# Tuning a minibinder against acyl carrier protein

The target is acyl carrier protein from Bacillota.

Target sequence: MVFEKVAKILAEHKEIEVSEIHPESTLEELGLDSLDTVDLIMQFEDEFNVSLEMDEKIKTVGDIVKLIEDNME

Starting binder sequence: SLSPAGRVARADSRVIADEVVAELERASYEPGFDYVVWFRILKAGMRKITADLNEAIAAHPGLRDELQRVYRREGTKLLARAQRILAEHRRRNA

Folding the sequences together gives this model.
Amino acid sequence: MVFEKVAKILAEHKEIEVSEIHPESTLEELGLDSLDTVDLIMQFEDEFNVSLEMDEKIKTVGDIVKLIEDNME
Amino acid sequence: SLSPAGRVARADSRVIADEVVAELERASYEPGFDYVVWFRILKAGMRKITADLNEAIAAHPGLRDELQRVYRREGTKLLARAQRILAEHRRRNA
Repeated sequence: MVFEKVAKILAEHKEIEVSEIHPESTLEELGLDSLDTVDLIMQFEDEFNVSLEMDEKIKTVGDIVKLIEDNME
Repeated sequence: SLSPAGRVARADSRVIADEVVAELERASYEPGFDYVVWFRILKAGMRKITADLNEAIAAHPGLRDELQRVYRREGTKLLARAQRILAEHRRRNA
């Protein structure tokens, strides 16, 4: 459920196909720059009602999903 | 190039960005630097700029593309300034 919502938000943000997004996909491979990343973090915070702090070790979509899940309770 | 509304949005974004940068820089010199707190300052600034952008778009729907370009340009500049501050902090503490 979290992955599906994250993938949908990512796909809409960069106008890419949801089918191109996998847990192993890196943010770099999806063409996300620093501004995209901060914007997406803010969108995920609003969608999931959580507070997220990005760190340098977050590289993949799966990492983002784990971060969100860890902050949901 | 920019419409009068676009120029206002750019100016307002720059005021916020300057304030955020000053706060980020000050925080980067505090004893007991905490990246989480520092990043929250950046997020708060970005949320403020986004809110102003959305208000400007609501007031000028025909200028959506122009106003979004202003946000992307000013947001990218703010992030570059923030990244330089963080890099300098890390260099001082290497």

All structures and outcomes here are computed, reflecting how good each interface is predicted to be rather than any experiment.

## The hydrophobic contacts and a binder loop

What does F39K/L79M do, given that the binder's Phe39 rests against target Glu53 and Met54, and its Leu79 against target Ser34, Leu35 and Val38? The candidate underperforms the starting design in silico, so the start remains the best design so far. No reliable binding pose emerges. Putting a charge into a hydrophobic contact may be costly, but the two substitutions cannot be judged separately.

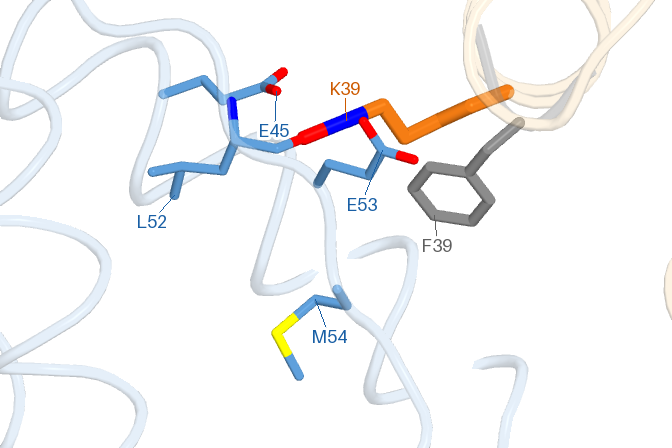
F39K near target Glu45, Leu52, Glu53 and Met54, with the old side chain gray, the new one orange and target residues blue. These views use one predicted model apiece and draw its polar contacts as dashes; the discussion ignores those that don't recur across predictions.

How about L63D, at a binder loop position with no stable contact to the target? This candidate is about level with the start and is not kept. Asp63 makes no lasting contact either, yet the pose shifts. Binder Arg10 pairs with target Asp39, Ala17 meets target Leu35, and Tyr35 trades its hydrogen bond to the target's Met54 backbone for contact with Asp55. Binder Phe39 and Lys43 let go of target Glu53, so gains and losses may cancel.

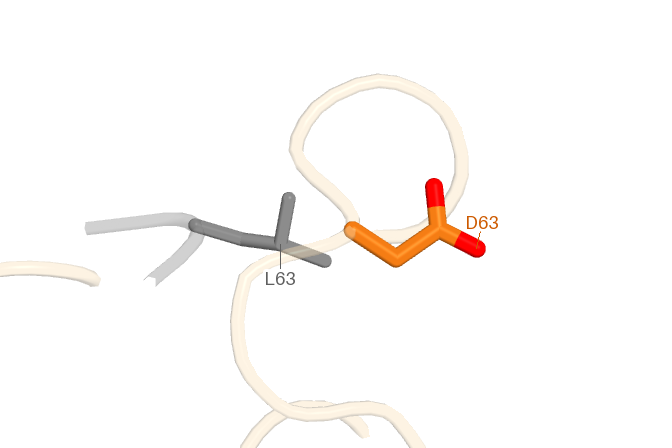
L63D, with the old binder laid onto the new pose and no target residue close enough to draw.

## The target's acidic patch and its surroundings

The binder's Lys43 forms salt bridges with target Glu45 and Glu53 and a hydrogen bond to the Leu52 backbone, so can K43N do that job with a neutral amide? The candidate underperforms the start by a wide margin in silico. It cannot be placed on the target with confidence, probably because asparagine lacks both the reach and the charge of lysine.

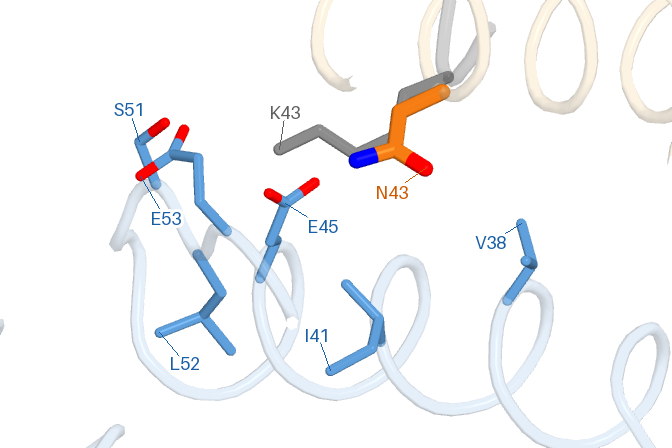
K43N laid onto the earlier pose, near target Glu45, Leu52 and Glu53.

What happens when R90A removes the binder's salt bridge to target Glu56? The prediction hardly moves, and the substitution is set aside. Ala90 has no steady partner, while binder Lys43 gains packing against target Glu45. The bridge to this target loop appears dispensable, as ion pairs exposed to water often are.

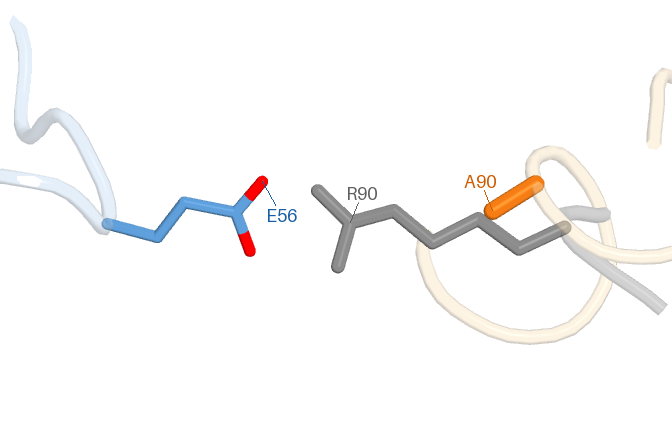
R90A beside target Glu56.

Binder Arg47 bridges to target Glu45 and Asp46, lies against Met42 and hydrogen-bonds to that residue's backbone. Can glutamine stand in, as R47Q? In silico, this candidate falls far below the start and has no dependable pose. Glutamine can donate hydrogen bonds but cannot form salt bridges, which is likely part of the loss.

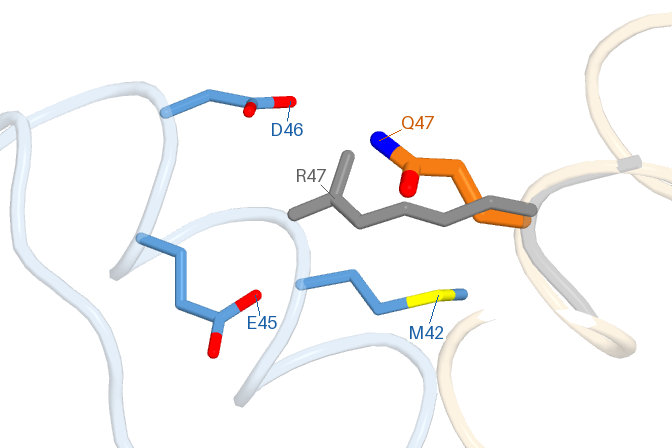
R47Q laid onto the earlier pose, near target Met42, Glu45 and Asp46.

And if R47E reverses the charge that faces target Met42, Glu45 and Asp46? The candidate underperforms the start in silico, and its placement is uncertain. Repulsion between carboxylates is plausible, but charge alone does not explain why the drop is smaller than with glutamine.

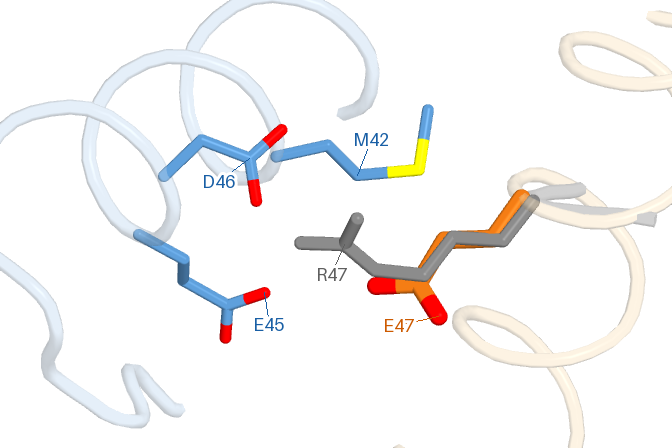
R47E laid onto the earlier pose, facing target Met42, Glu45 and Asp46.

What of R47A, which leaves only a methyl group opposite those same target residues? It too underperforms the start in silico, with no convincing bound arrangement. An amide, an acid and a small side chain all lose ground, which suggests that the shared cause is the loss of arginine's long, positive side chain.

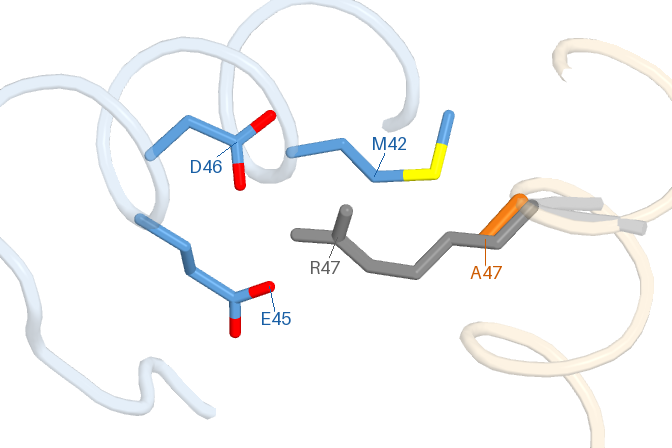
R47A laid onto the earlier pose, with target Met42, Glu45 and Asp46.

How does K43D/L79V fare, replacing the binder lysine that holds target Glu45, Glu53 and Leu52 and the leucine that covers target Ser34, Leu35 and Val38? It heavily underperforms the start in silico. The modelling settles on no clear pose. A short acid among target acids is the likely problem, although the valine may contribute.

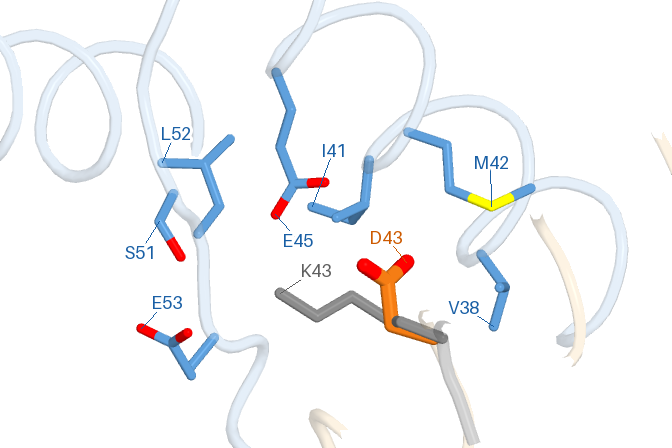
K43D laid onto the earlier pose, near target Met42, Glu45, Leu52 and Glu53.

Does K43R, which keeps the positive charge, suit the lysine's place among target Glu45, Glu53 and the Leu52 backbone? Compared with the start, it underperforms in silico and yields no trustworthy pose. Charge seems insufficient here: lysine's compact ammonium tip may fit where arginine's broad, flat group does not.

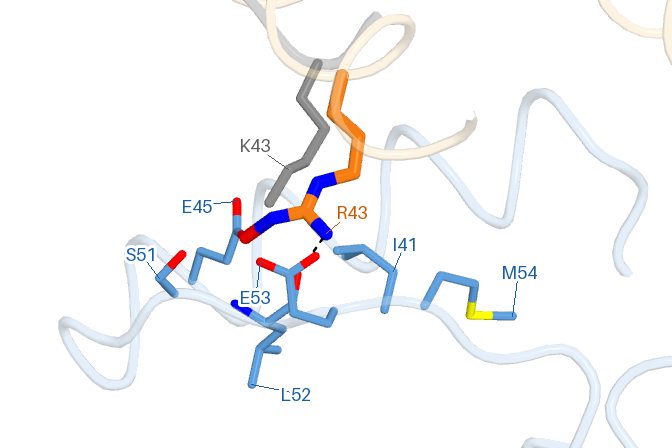
K43R among target Ile41, Glu45, Leu52 and Glu53.

What follows from F39L/K43M, which removes the binder's ring next to target Glu53 and Met54 and its charge next to target Glu45 and Glu53? The pair underperforms in silico, leaving the start as the best design so far. The bound geometry is unresolved. Methionine approximates lysine's shape without its polar interactions, and leucine offers less surface than phenylalanine, so either could be responsible.

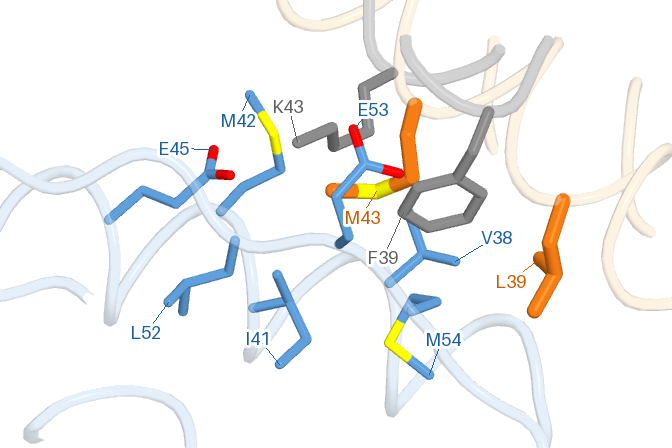
F39L/K43M near target Val38, Ile41, Glu45, Glu53 and Met54.

## The target's Ser34 to Met42 stretch and the binder's supporting helices

Binder Arg72 bridges to target Asp33 and Asp36 and leans on Leu35, binder Gly75 only grazes that leucine, and binder Leu79 covers target Ser34, Leu35 and Val38. What does R72G/G75Y/L79V make of this surface? The candidate roughly ties with the start in silico and is not carried forward.

Gly72 has no stable contact, Tyr75 hydrogen-bonds to target Asp39, and Val79 retains only target Leu35. In a shifted pose, binder Tyr35, Val36 and Phe39 gain target Glu56, Asp55 and Val38, respectively. Tyr35 loses its bond to the target's Met54 backbone, and Phe39 and Lys43 lose target Glu53. One set of contacts seems to replace another of similar worth.

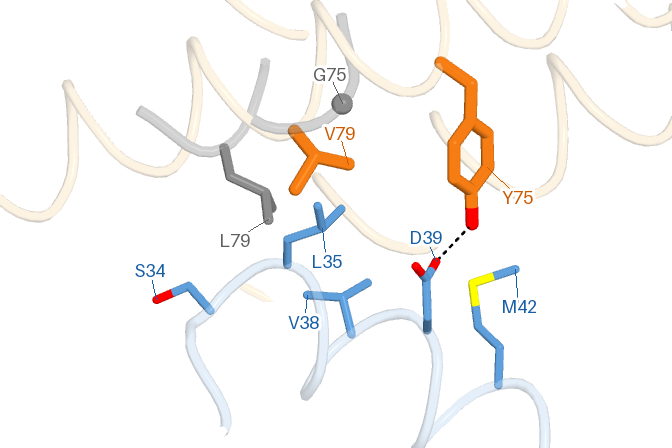
G75Y/L79V near target Ser34, Leu35, Val38, Asp39 and Met42.

What is the effect of A9L, in the binder's first helix, where alanine has no steady contact with the target? The candidate outperforms the start by a large margin in silico and becomes the best design so far. Leu9 has no regular target partner either, and the only added contact is binder Lys43 packing against target Glu45. The contacts do not explain so large a gain, though leucine might steady the binder's own helices.

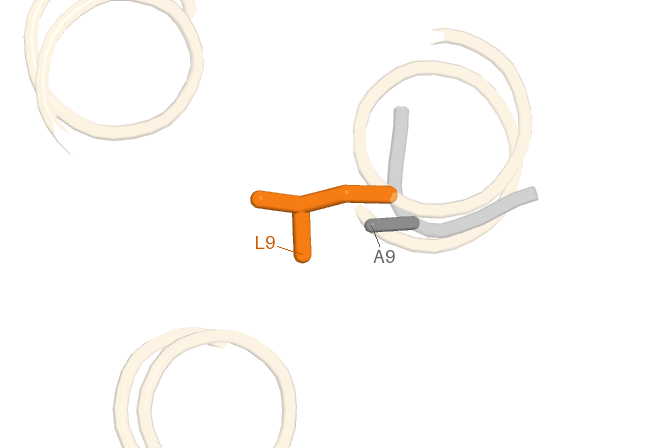
A9L, with no target residue close enough to draw.

With Leu9 in place, what does M46F/R90N do to a binder whose Met46 lies on target Val38 and Met42 and whose Arg90 pairs with target Glu56? It outperforms the best design so far in silico, and both substitutions are carried forward. Phe46 keeps the methionine's partners and adds target Leu35, while Asn90 has no lasting contact. Binder Phe39 gains target Ile41, and Tyr35 loses its bond to the target's Met54 backbone. Broader hydrophobic packing may explain the gain, but neither substitution is tested alone.

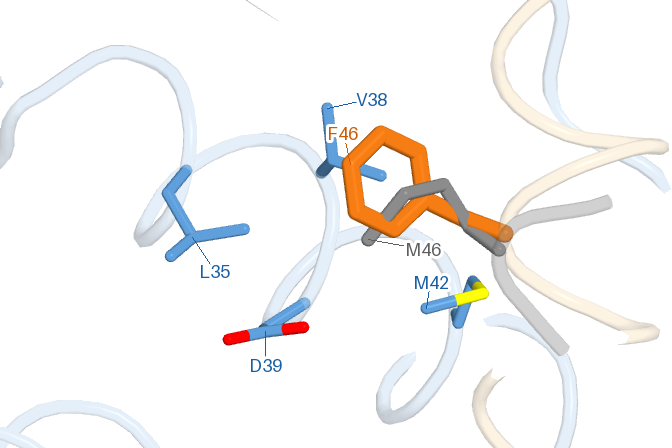
M46F against target Leu35, Val38, Asp39 and Met42.

Binder Gln83 hydrogen-bonds to target Ser34, so what changes when Q83E turns its amide into an acid? This candidate outperforms the best design so far in silico and takes its place. Glu83 keeps the bond, and binder Lys43 gains contact with target Met42. A carboxylate may accept the hydrogen bond more strongly, and Ser34 lies at the start of a helix, where negative charge is often welcome even on an acidic protein.

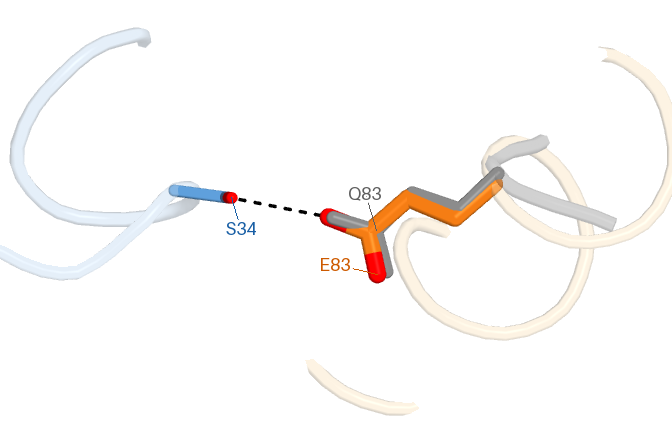
Q83E beside target Ser34.

Binder Leu42 just brushes target Val38, binder Phe46 covers target Leu35, Val38 and Met42, and binder Leu63 has no steady target contact. Where does L42V/F46M/L63D land? In silico it outperforms the best design so far, and all three substitutions stay.

Val42 still only skims target Val38, the restored Met46 reaches the same residues as phenylalanine, and Asp63 finds no stable partner. Binder Phe39 gains target Thr37, while binder Tyr71 loses target Leu35. The smaller valine may let its neighbours settle differently, but the credit cannot be divided. Position 46 evidently does not require a ring.

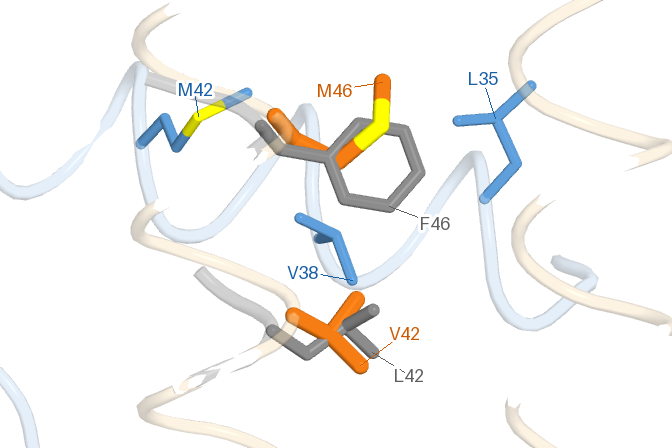
L42V/F46M near target Leu35, Val38 and Met42.

## The central contacts and their periphery

Can F39M serve where the binder's phenylalanine now spans target Thr37, Val38, Ile41 and Met54? The candidate underperforms the best design so far in silico and is dropped. Met39 reaches only target Val38 and Met54, and binder Met46 loses target Leu35. The broad, rigid ring probably fills this surface better than a flexible chain.

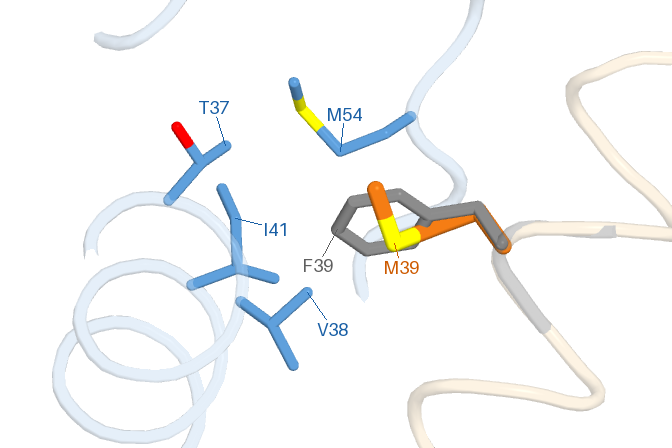
F39M among target Thr37, Val38, Ile41 and Met54.

What comes of R72I, which replaces the binder arginine that bridges to target Asp33 and Asp36 and rests on Leu35? The computed result is on a par with the best design so far, so arginine stays. Ile72 makes only glancing contact with target Leu35, and binder Met46 slips off that residue. These salt bridges apparently add little overall, perhaps because water solvates the charges about as well.

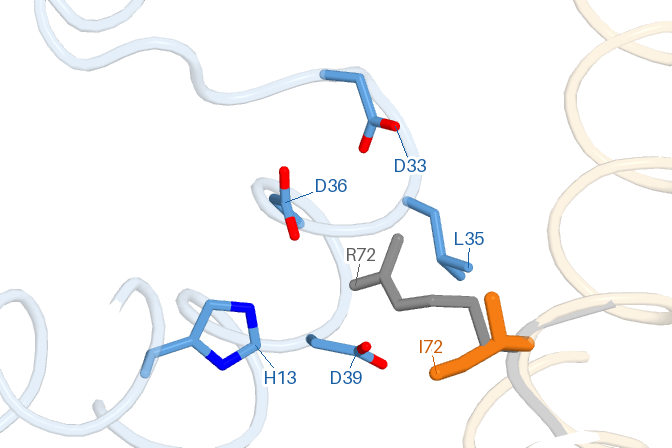
R72I near target His13, Asp33, Leu35, Asp36 and Asp39.

Binder Arg40 pairs with target Glu53, while binder Lys43 now lies along target Met42 and Glu45, bridges to Glu45 and hydrogen-bonds to the Leu52 backbone. How does R40N/K43F compare? It underperforms the best design so far severely in silico, and no credible pose is found. Losing Lys43 is a likely cause given the earlier substitutions there, though the share due to Arg40 is unknown.

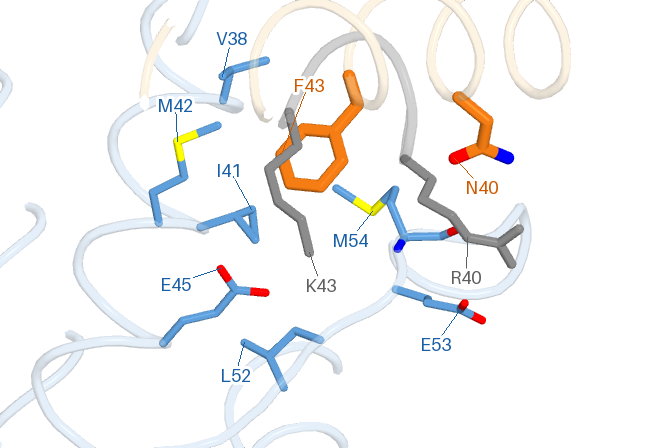
R40N/K43F near target Met42, Glu45, Leu52 and Glu53.

Does it matter if D63E lengthens the binder's loop aspartate, which has no regular contact with the target? The candidate matches the best design so far in silico, more or less, and is not adopted. Glu63 likewise has no steady partner, consistent with a tolerant position outside the interface.

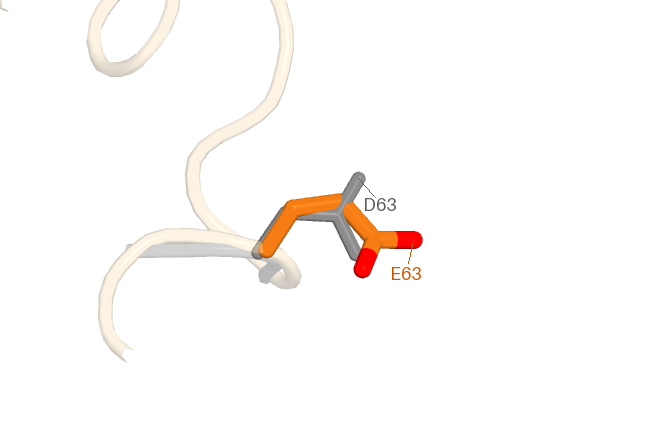
D63E, with no target residue near enough to draw.

## The whole interface

The best design overall carries A9L/L42V/L63D/Q83E/R90N, with position 46 back at methionine. It far outperforms the start in silico, and its interface is predicted with confidence.

Final binder sequence: SLSPAGRVLRADSRVIADEVVAELERASYEPGFDYVVWFRIVKAGMRKITADLNEAIAAHPGDRDELQRVYRREGTKLLARAERILAEHNRRNA

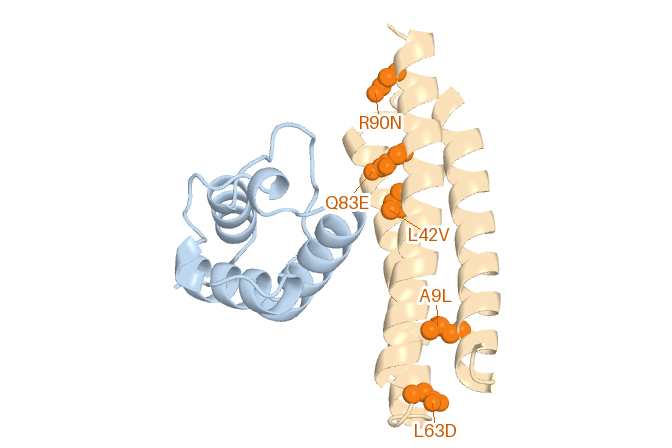
The final complex, with the target pale blue, the binder pale orange and side chains that differ from the start as orange spheres.

The predictions favor a binder whose second helix brings long, positive side chains to the target's acidic patch: Lys43 for target Glu45 and the Leu52 backbone, and Arg47 for target Glu45, Asp46 and Met42. Binder Arg40 adds a salt bridge to target Glu53, although its value is never isolated.

Beside these charges, the predictions favor hydrophobic cover. An aromatic Phe39 spans target Thr37, Val38, Ile41 and Met54, and either methionine or phenylalanine at binder position 46 covers target Leu35, Val38 and Met42. Binder Tyr35 lies along the target's Met54 to Glu56 loop. On the binder's third helix, Tyr71 hydrogen-bonds to target Asp39, Leu79 rests on target Ser34 and Leu35, and glutamate is preferred to glutamine at position 83 for bonding to Ser34. Leucine is strongly favored over alanine at binder position 9 despite having no steady target contact, while positions 63, 72 and 90 tolerate the changes tried.

The predictions argue against giving up the ring at binder position 39, neutralizing or reversing the charge at 43 or 47, and exchanging Lys43 even for arginine.